Student: Our target is an antitoxin SocA-like Panacea domain-containing protein from Actinomycetota, possibly one domain of a longer chain. The binder is a nanobody, and both chains are numbered sequentially from their first residue.
Target sequence: MSAPPVRLEELILYVSRRMAADRHVGAGRIKLAKLLWRIDFTAYWKLGRPVSEATYTADRLGPVPAQEMMATRDLEAAGRFEWENDWARRRAPIARDEPRMEMFTVEERALIDDVIERHRNENAAQMVEDAHLFPGWVHAWRDGQGRGVEIPYESVFWDRRTEPTAAELRHARRLADEFAHLL
Starting nanobody: QVQLVESGGGLVQAGGSLRLSCAASESISSFEIMGWFRQAPGPEREFVATINIDSGNTYYRNSVKGRFTISRDNAKNTVYLQMNNMKPEDTAVYYCAAEDKASESRLFGKIYWGQGTQVTVSS
What does the binding site look like?

Tutor: It is mostly helical. The target's W37, R38, F41, T42, W45, K46 and L47 line one stretch, with E107, V115 and R118 on one side and V156, F157 and R160 on another. So it offers greasy, aromatic surface ringed by charges, many of them positive. In the starting pose, the binder's F108 in CDR3 sits among the target's W37, F41, F134 and V156, while E32 in CDR1 and E99 in CDR3 form salt bridges with the target's K46. Nothing here has been measured at the bench: the structures and the outcomes are all computed.

Student: Trial 1 is R106->K/I111->V, both in CDR3. R106 reaches the target's acidic E129 and D130, and I111 lies against the target's W45 and R160. How does it fare?

Tutor: It scores far below the working design, which stays as it is. K106 keeps its salt bridge with the target's D130 but loses the one with E129, and V111 keeps both its neighbors. The whole pose shifts, and the binder's I33 leaves the target's W45. Keeping the positive charge is evidently not enough here, though the two substitutions can't be separated.

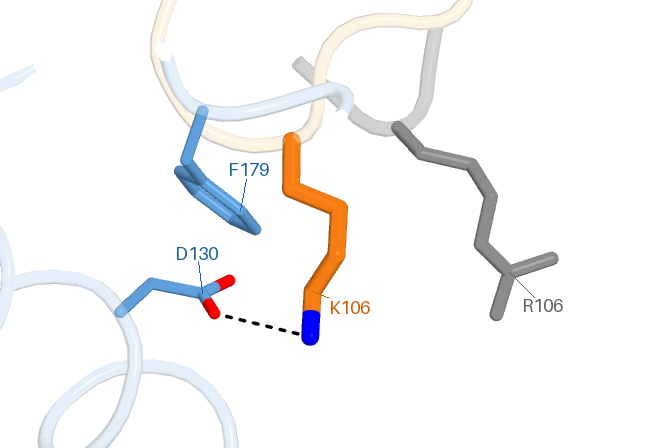
Close-up of R106->K near the target's D130 and F179, with the old side chain gray, the new one orange and the target's residues blue. Each close-up shows one of several predicted models, with close polar atoms joined by dashes; the text counts only contacts that most of the models share.

Student: Trial 2 is T50->R/R106->E/I111->L. T50, in CDR2, hydrogen-bonds through its side chain to the backbone of the target's K46. What happens?

Tutor: The trio is predicted to weaken binding greatly, so none of it is kept. The model finds no placement it trusts, which leaves no new contacts to read. One plausible reason is charge: E106 would put an acid where R106 met the target's E129 and D130.

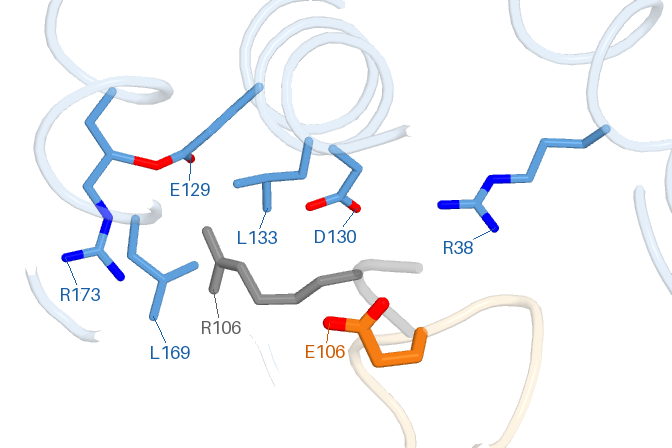
Close-up of R106->E, laid onto the earlier design's pose, with the target's R38, E129, D130, L133, L169 and R173.

Student: Trial 3 stays in CDR3 with R106->S/G109->N/K110->L. G109 makes a backbone hydrogen bond to the target's R160, and K110 only grazes the target's R160, R161 and T162. Where does it land?

Tutor: Far below the working design, which is unchanged. Again the pose is too uncertain to interpret. S106 is small and uncharged, so it probably can't replace R106's salt bridges, but the other two substitutions may share the blame.

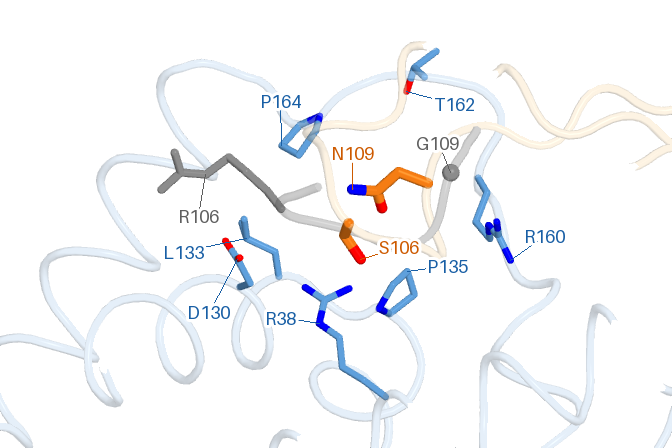
Close-up of R106->S/G109->N, laid onto the earlier design's pose, with the target's R38, D130, L133, P135, R160, T162 and P164.

Student: Trial 4 is E32->W/E99->D/K110->D. The first two positions hold the salt bridges to the target's K46, and E99 also pairs with the target's R160. What is predicted?

Tutor: Much weaker binding, so the working design stands. No reliable pose comes out. W32 has no charge to offer the target's K46, which is a likely cost, but this trial can't say how E99->D or K110->D would do alone.

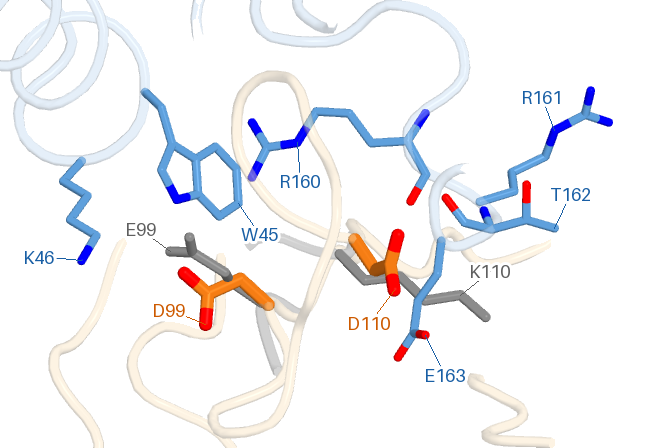
Close-up of E99->D/K110->D, laid onto the earlier design's pose, with the target's W45, K46, R160, R161, T162 and E163.

Student: Trial 5 is R106->Y/L107->E/I111->S, all in CDR3. L107 rests on the target's L133 and P164. Does the working design change?

Tutor: No, the variant scores far below it. The predicted complex is not dependable, so the contacts give no direct explanation. L107->E and I111->S both put polar groups where greasy side chains had been, which probably doesn't suit those surfaces.

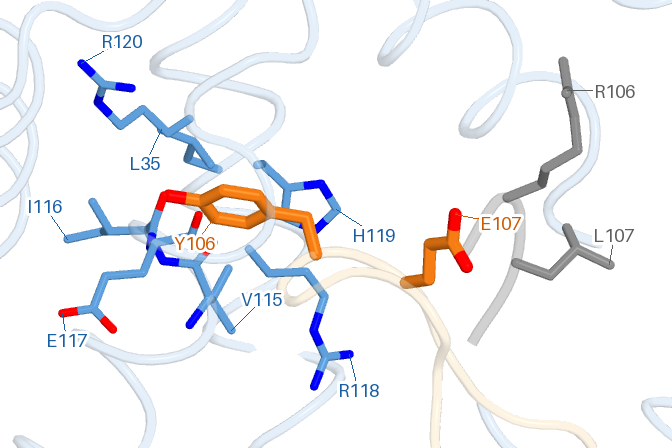
Close-up of R106->Y/L107->E, laid onto the earlier design's pose, with the target's L35, V115, I116, E117, R118, H119 and R120.

Student: Trial 6 is I33->V/S105->T/I111->A. I33, in CDR1, packs against the target's W45 and K46, and S105, in CDR3, makes a backbone hydrogen bond to the target's R38. What is the result?

Tutor: Binding is predicted to weaken, though not as drastically as in the earlier trials, and the working design stays. V33 keeps the target's K46 but loses W45. T105 loses the hydrogen bond to R38, and A111 keeps W45 but no longer touches R160. Less greasy surface is a reasonable explanation, shared among the three.

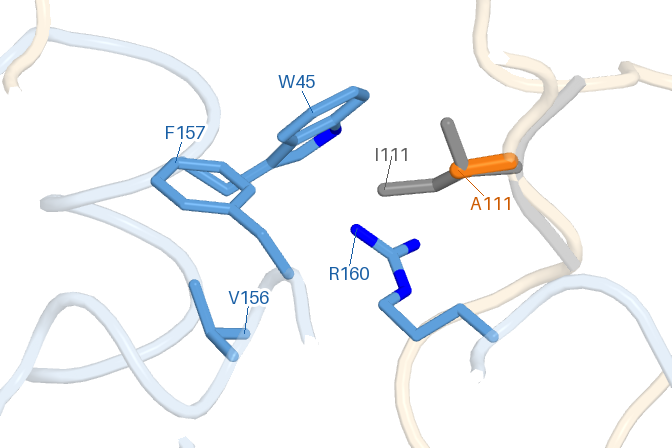
Close-up of I111->A beside the target's W45, V156, F157 and R160.

Student: Trial 7 is E32->N/F108->I, touching the CDR1 salt bridge and the aromatic residue at the heart of CDR3's contact. How does it score?

Tutor: Far below the working design, so neither substitution is kept. The model can't place this variant with confidence. N32 lacks the charge that pairs with the target's K46, and I108 is greasy but not aromatic; either could matter.

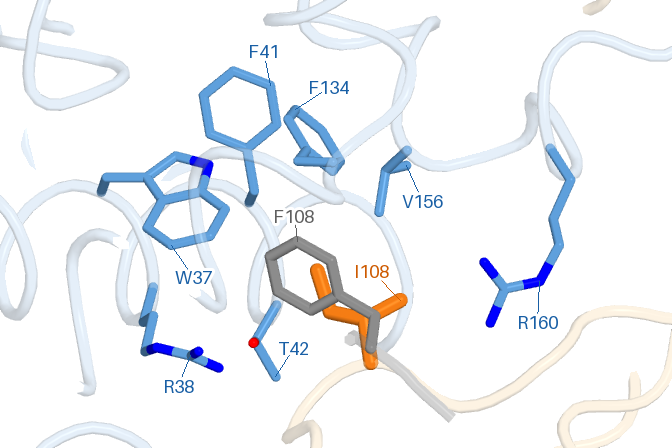
Close-up of F108->I with the target's W37, R38, F41, T42, F134, V156 and R160.

Student: Trial 8 is E32->D/I33->E/F108->Y. D32 keeps the acid, and Y108 keeps the ring. What now?

Tutor: It is predicted to weaken binding greatly, and the working design holds. There is no trustworthy pose to compare. I33->E would set a charge against the target's W45, a likely problem, while Y108 adds a polar hydroxyl to a mostly greasy pocket.

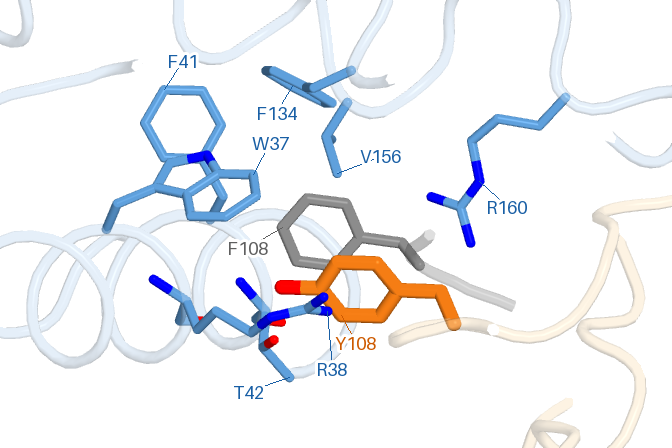
Close-up of F108->Y, laid onto the earlier design's pose, with the target's W37, R38, F41, T42, F134, V156 and R160.

Student: Trial 9 pairs F108->Y with T50->S, and S50 still has a hydroxyl. Does that combination do any better?

Tutor: It also scores far below the working design. The placement is uncertain once more, so the contacts can't show which substitution hurts. Y108 is now in two failed combinations, which suggests that the extra hydroxyl is unwelcome without proving it.

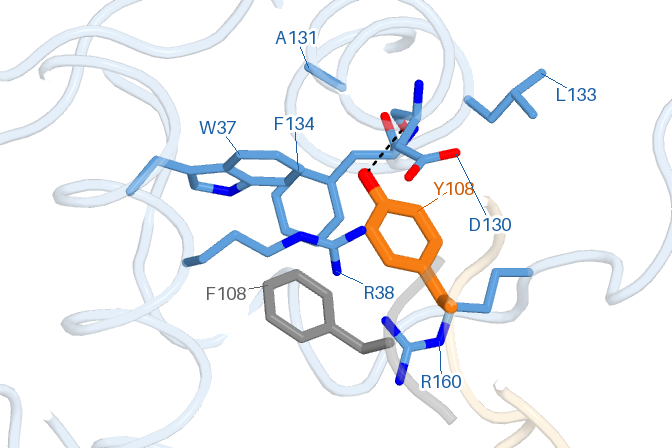
Close-up of F108->Y with the target's W37, R38, D130, A131, L133, F134 and R160.

Student: Trial 10 is N52->Y/E99->D. N52, in CDR2, has no steady contact with the target, and E99->D shortens the acid in CDR3. What is the outcome?

Tutor: This one scores above the working design, and both substitutions carry forward. Y52 now packs on the target's L47. D99 keeps W45 and the salt bridge with K46, but gives up the one with R160. The aromatic surface added by Y52 is a likely contributor, though the pair isn't separated.

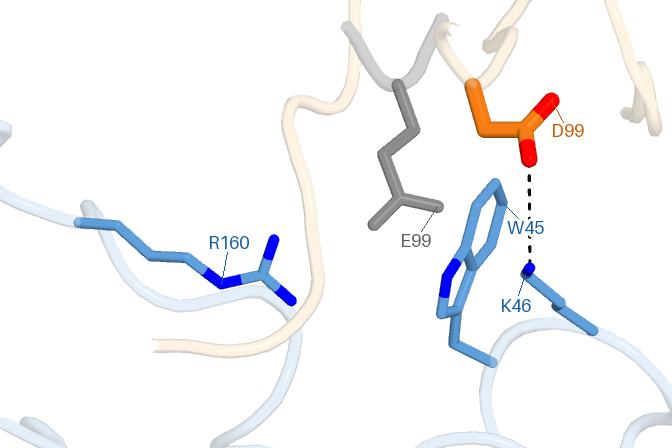
Close-up of E99->D with the target's W45, K46 and R160.

Student: Trial 11 is N57->S/E104->R/K110->I. N57, in CDR2, hydrogen-bonds to the target's E107, while E104 and K110, in CDR3, have no steady contact. Which way does it go?

Tutor: It is predicted to strengthen binding, and all three join the working design. S57 keeps the hydrogen bond to E107, R104 lies on the target's R118 despite the like charge, and I110 just reaches T162. Elsewhere, the binder's F47 gains the target's W45 and its R45 gains R160. These changes don't clearly say which substitution helps.

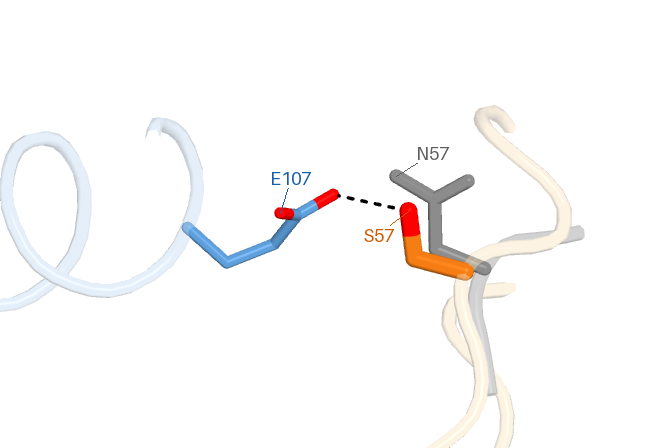
Close-up of N57->S beside the target's E107.

Student: Trial 12 is D99->G/L107->V/I110->T, all in CDR3. What does that do?

Tutor: It scores below the working design and is dropped. G99 hardly meets the target's W45, and T110 has no steady contact. V107 actually gains the target's W37 and F134, so its own contacts don't explain the drop. Losing the acid at 99 is a plausible cause, but not an isolated one.

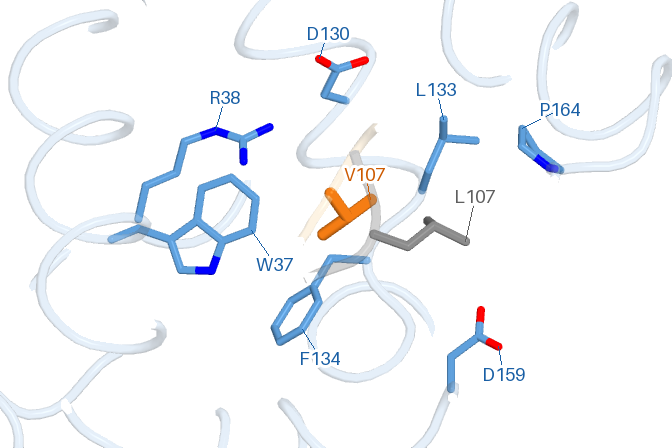
Close-up of L107->V with the target's W37, R38, D130, L133, F134, D159 and P164.

Student: Trial 13 is Y52->R/K101->T/F108->L. Y52 now packs on the target's L47 and E107, and K101, in CDR3, has no steady contact. How does it compare?

Tutor: Binding is predicted to be much weaker, so the working design keeps all three residues. R52 loses both neighbors, and T101 touches nothing steadily. L108 keeps most of its pocket but loses the target's T42, and the pose shifts. The loss of two aromatic rings is a fair inference, with the shares unknown.

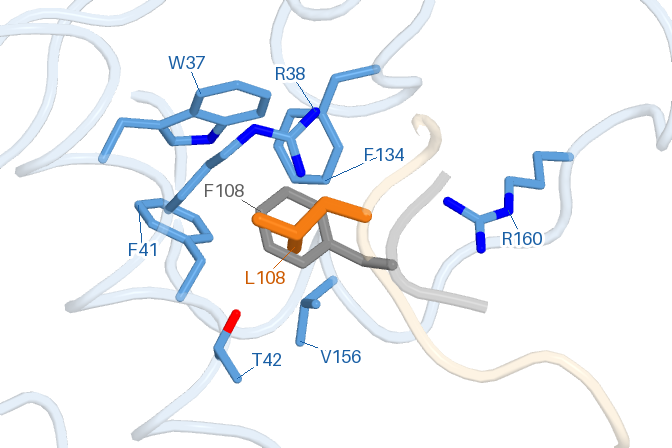
Close-up of F108->L with the target's W37, R38, F41, T42, F134, V156 and R160.

Student: Trial 14 is I33->V/S105->W/L107->H. S105 currently hydrogen-bonds to the backbone of the target's T162, and L107 packs on L133. What is predicted?

Tutor: Stronger binding, so all three are carried forward. W105 packs on the target's T42, V115 and R118, H107 moves from L133 to T162, and V33 keeps both W45 and K46. The binder's R106 loses its salt bridge with E129. W105's large aromatic surface may outweigh that, though the trio arrives together.

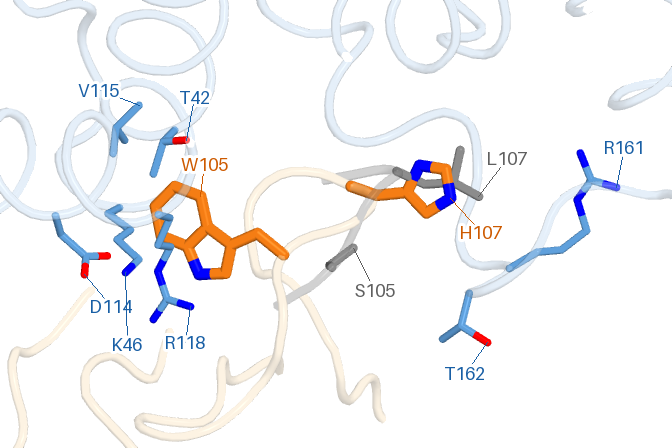
Close-up of L107->H/S105->W with the target's T42, K46, D114, V115, R118, R161 and T162.

Student: Trial 15 is T50->V/A98->E/I110->S. I110 now packs on the target's W45 and F157, and A98, in CDR3, only brushes W45. Does it move the working design?

Tutor: No, it scores far below. V50 can't make T50's side-chain hydrogen bond to the backbone of the target's K46; Y52 picks one up instead. S110 loses both aromatic neighbors, and E98 still only brushes W45. Losing greasy contact at 110 and polar contact at 50 probably both cost something.

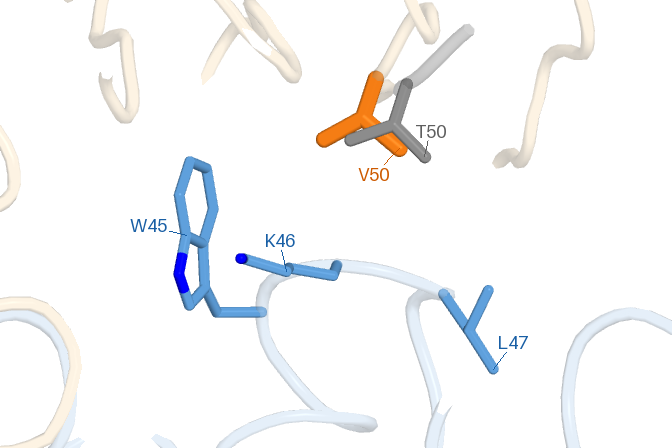
Close-up of T50->V with the target's W45, K46 and L47.

Student: Trial 16 is S57->N/Y59->K/W105->M. Y59, in CDR2, packs on the target's L47 and E107 and hydrogen-bonds to E107. What comes of it?

Tutor: It is predicted to weaken binding greatly, and the working design stays. N57 keeps its hydrogen bond, and K59 even gains a salt bridge with the target's E107, though it sits near R49's like charge. M105 loses T42, V115 and R118, so the missing aromatic surface at 105 is a likely reason.

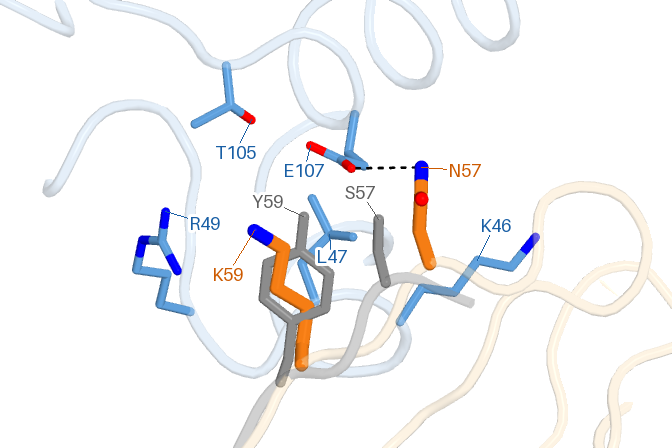
Close-up of Y59->K/S57->N with the target's K46, L47, R49, T105 and E107.

Student: So which design is the best overall?

Tutor: The one from trial 14, predicted to bind far more strongly than the start. It carries I33->V/N52->Y/N57->S/E99->D/E104->R/S105->W/L107->H/K110->I.
Final nanobody: QVQLVESGGGLVQAGGSLRLSCAASESISSFEVMGWFRQAPGPEREFVATIYIDSGSTYYRNSVKGRFTISRDNAKNTVYLQMNNMKPEDTAVYYCAADDKASRWRHFGIIYWGQGTQVTVSS

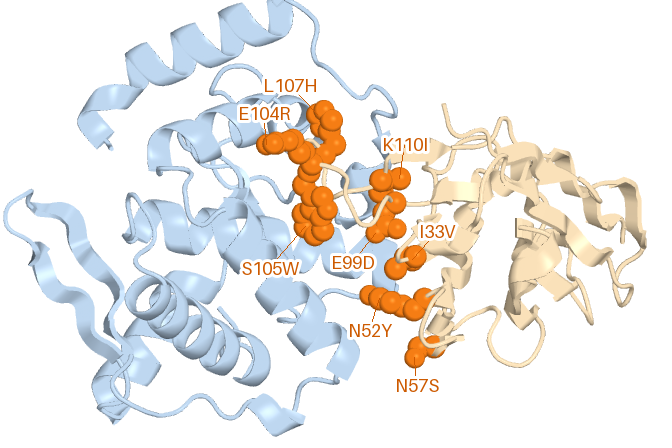
The whole final complex, with the target pale blue, the binder pale orange and the side chains that differ from the start shown as orange spheres.

Student: What does this target want from a binder?

Tutor: The predictions favor a greasy, aromatic core with a few well-placed polar contacts. At 108, they favor phenylalanine in the pocket formed by the target's W37, F41, F134 and V156; isoleucine, leucine and tyrosine all appear only in much weaker combinations. Aromatic residues also look favorable at 52, against the target's L47, and at 105, against V115 and R118.

Around the target's K46, they favor acids at 32 and 99, with aspartate acceptable at 99, and threonine at 50. At 57 and 59, serine and tyrosine both reach the target's E107. A greasy residue suits 110 once the rest of the design is in place, and isoleucine at 111 has no successful replacement here.

What to avoid, on these predictions, is a charge at 33, a small or polar residue at 110, and casual changes at 106, where lysine, glutamate, serine and tyrosine all sit in failed combinations. Because every trial joins several substitutions, these are leanings, not proofs, and single changes would be the way to test them.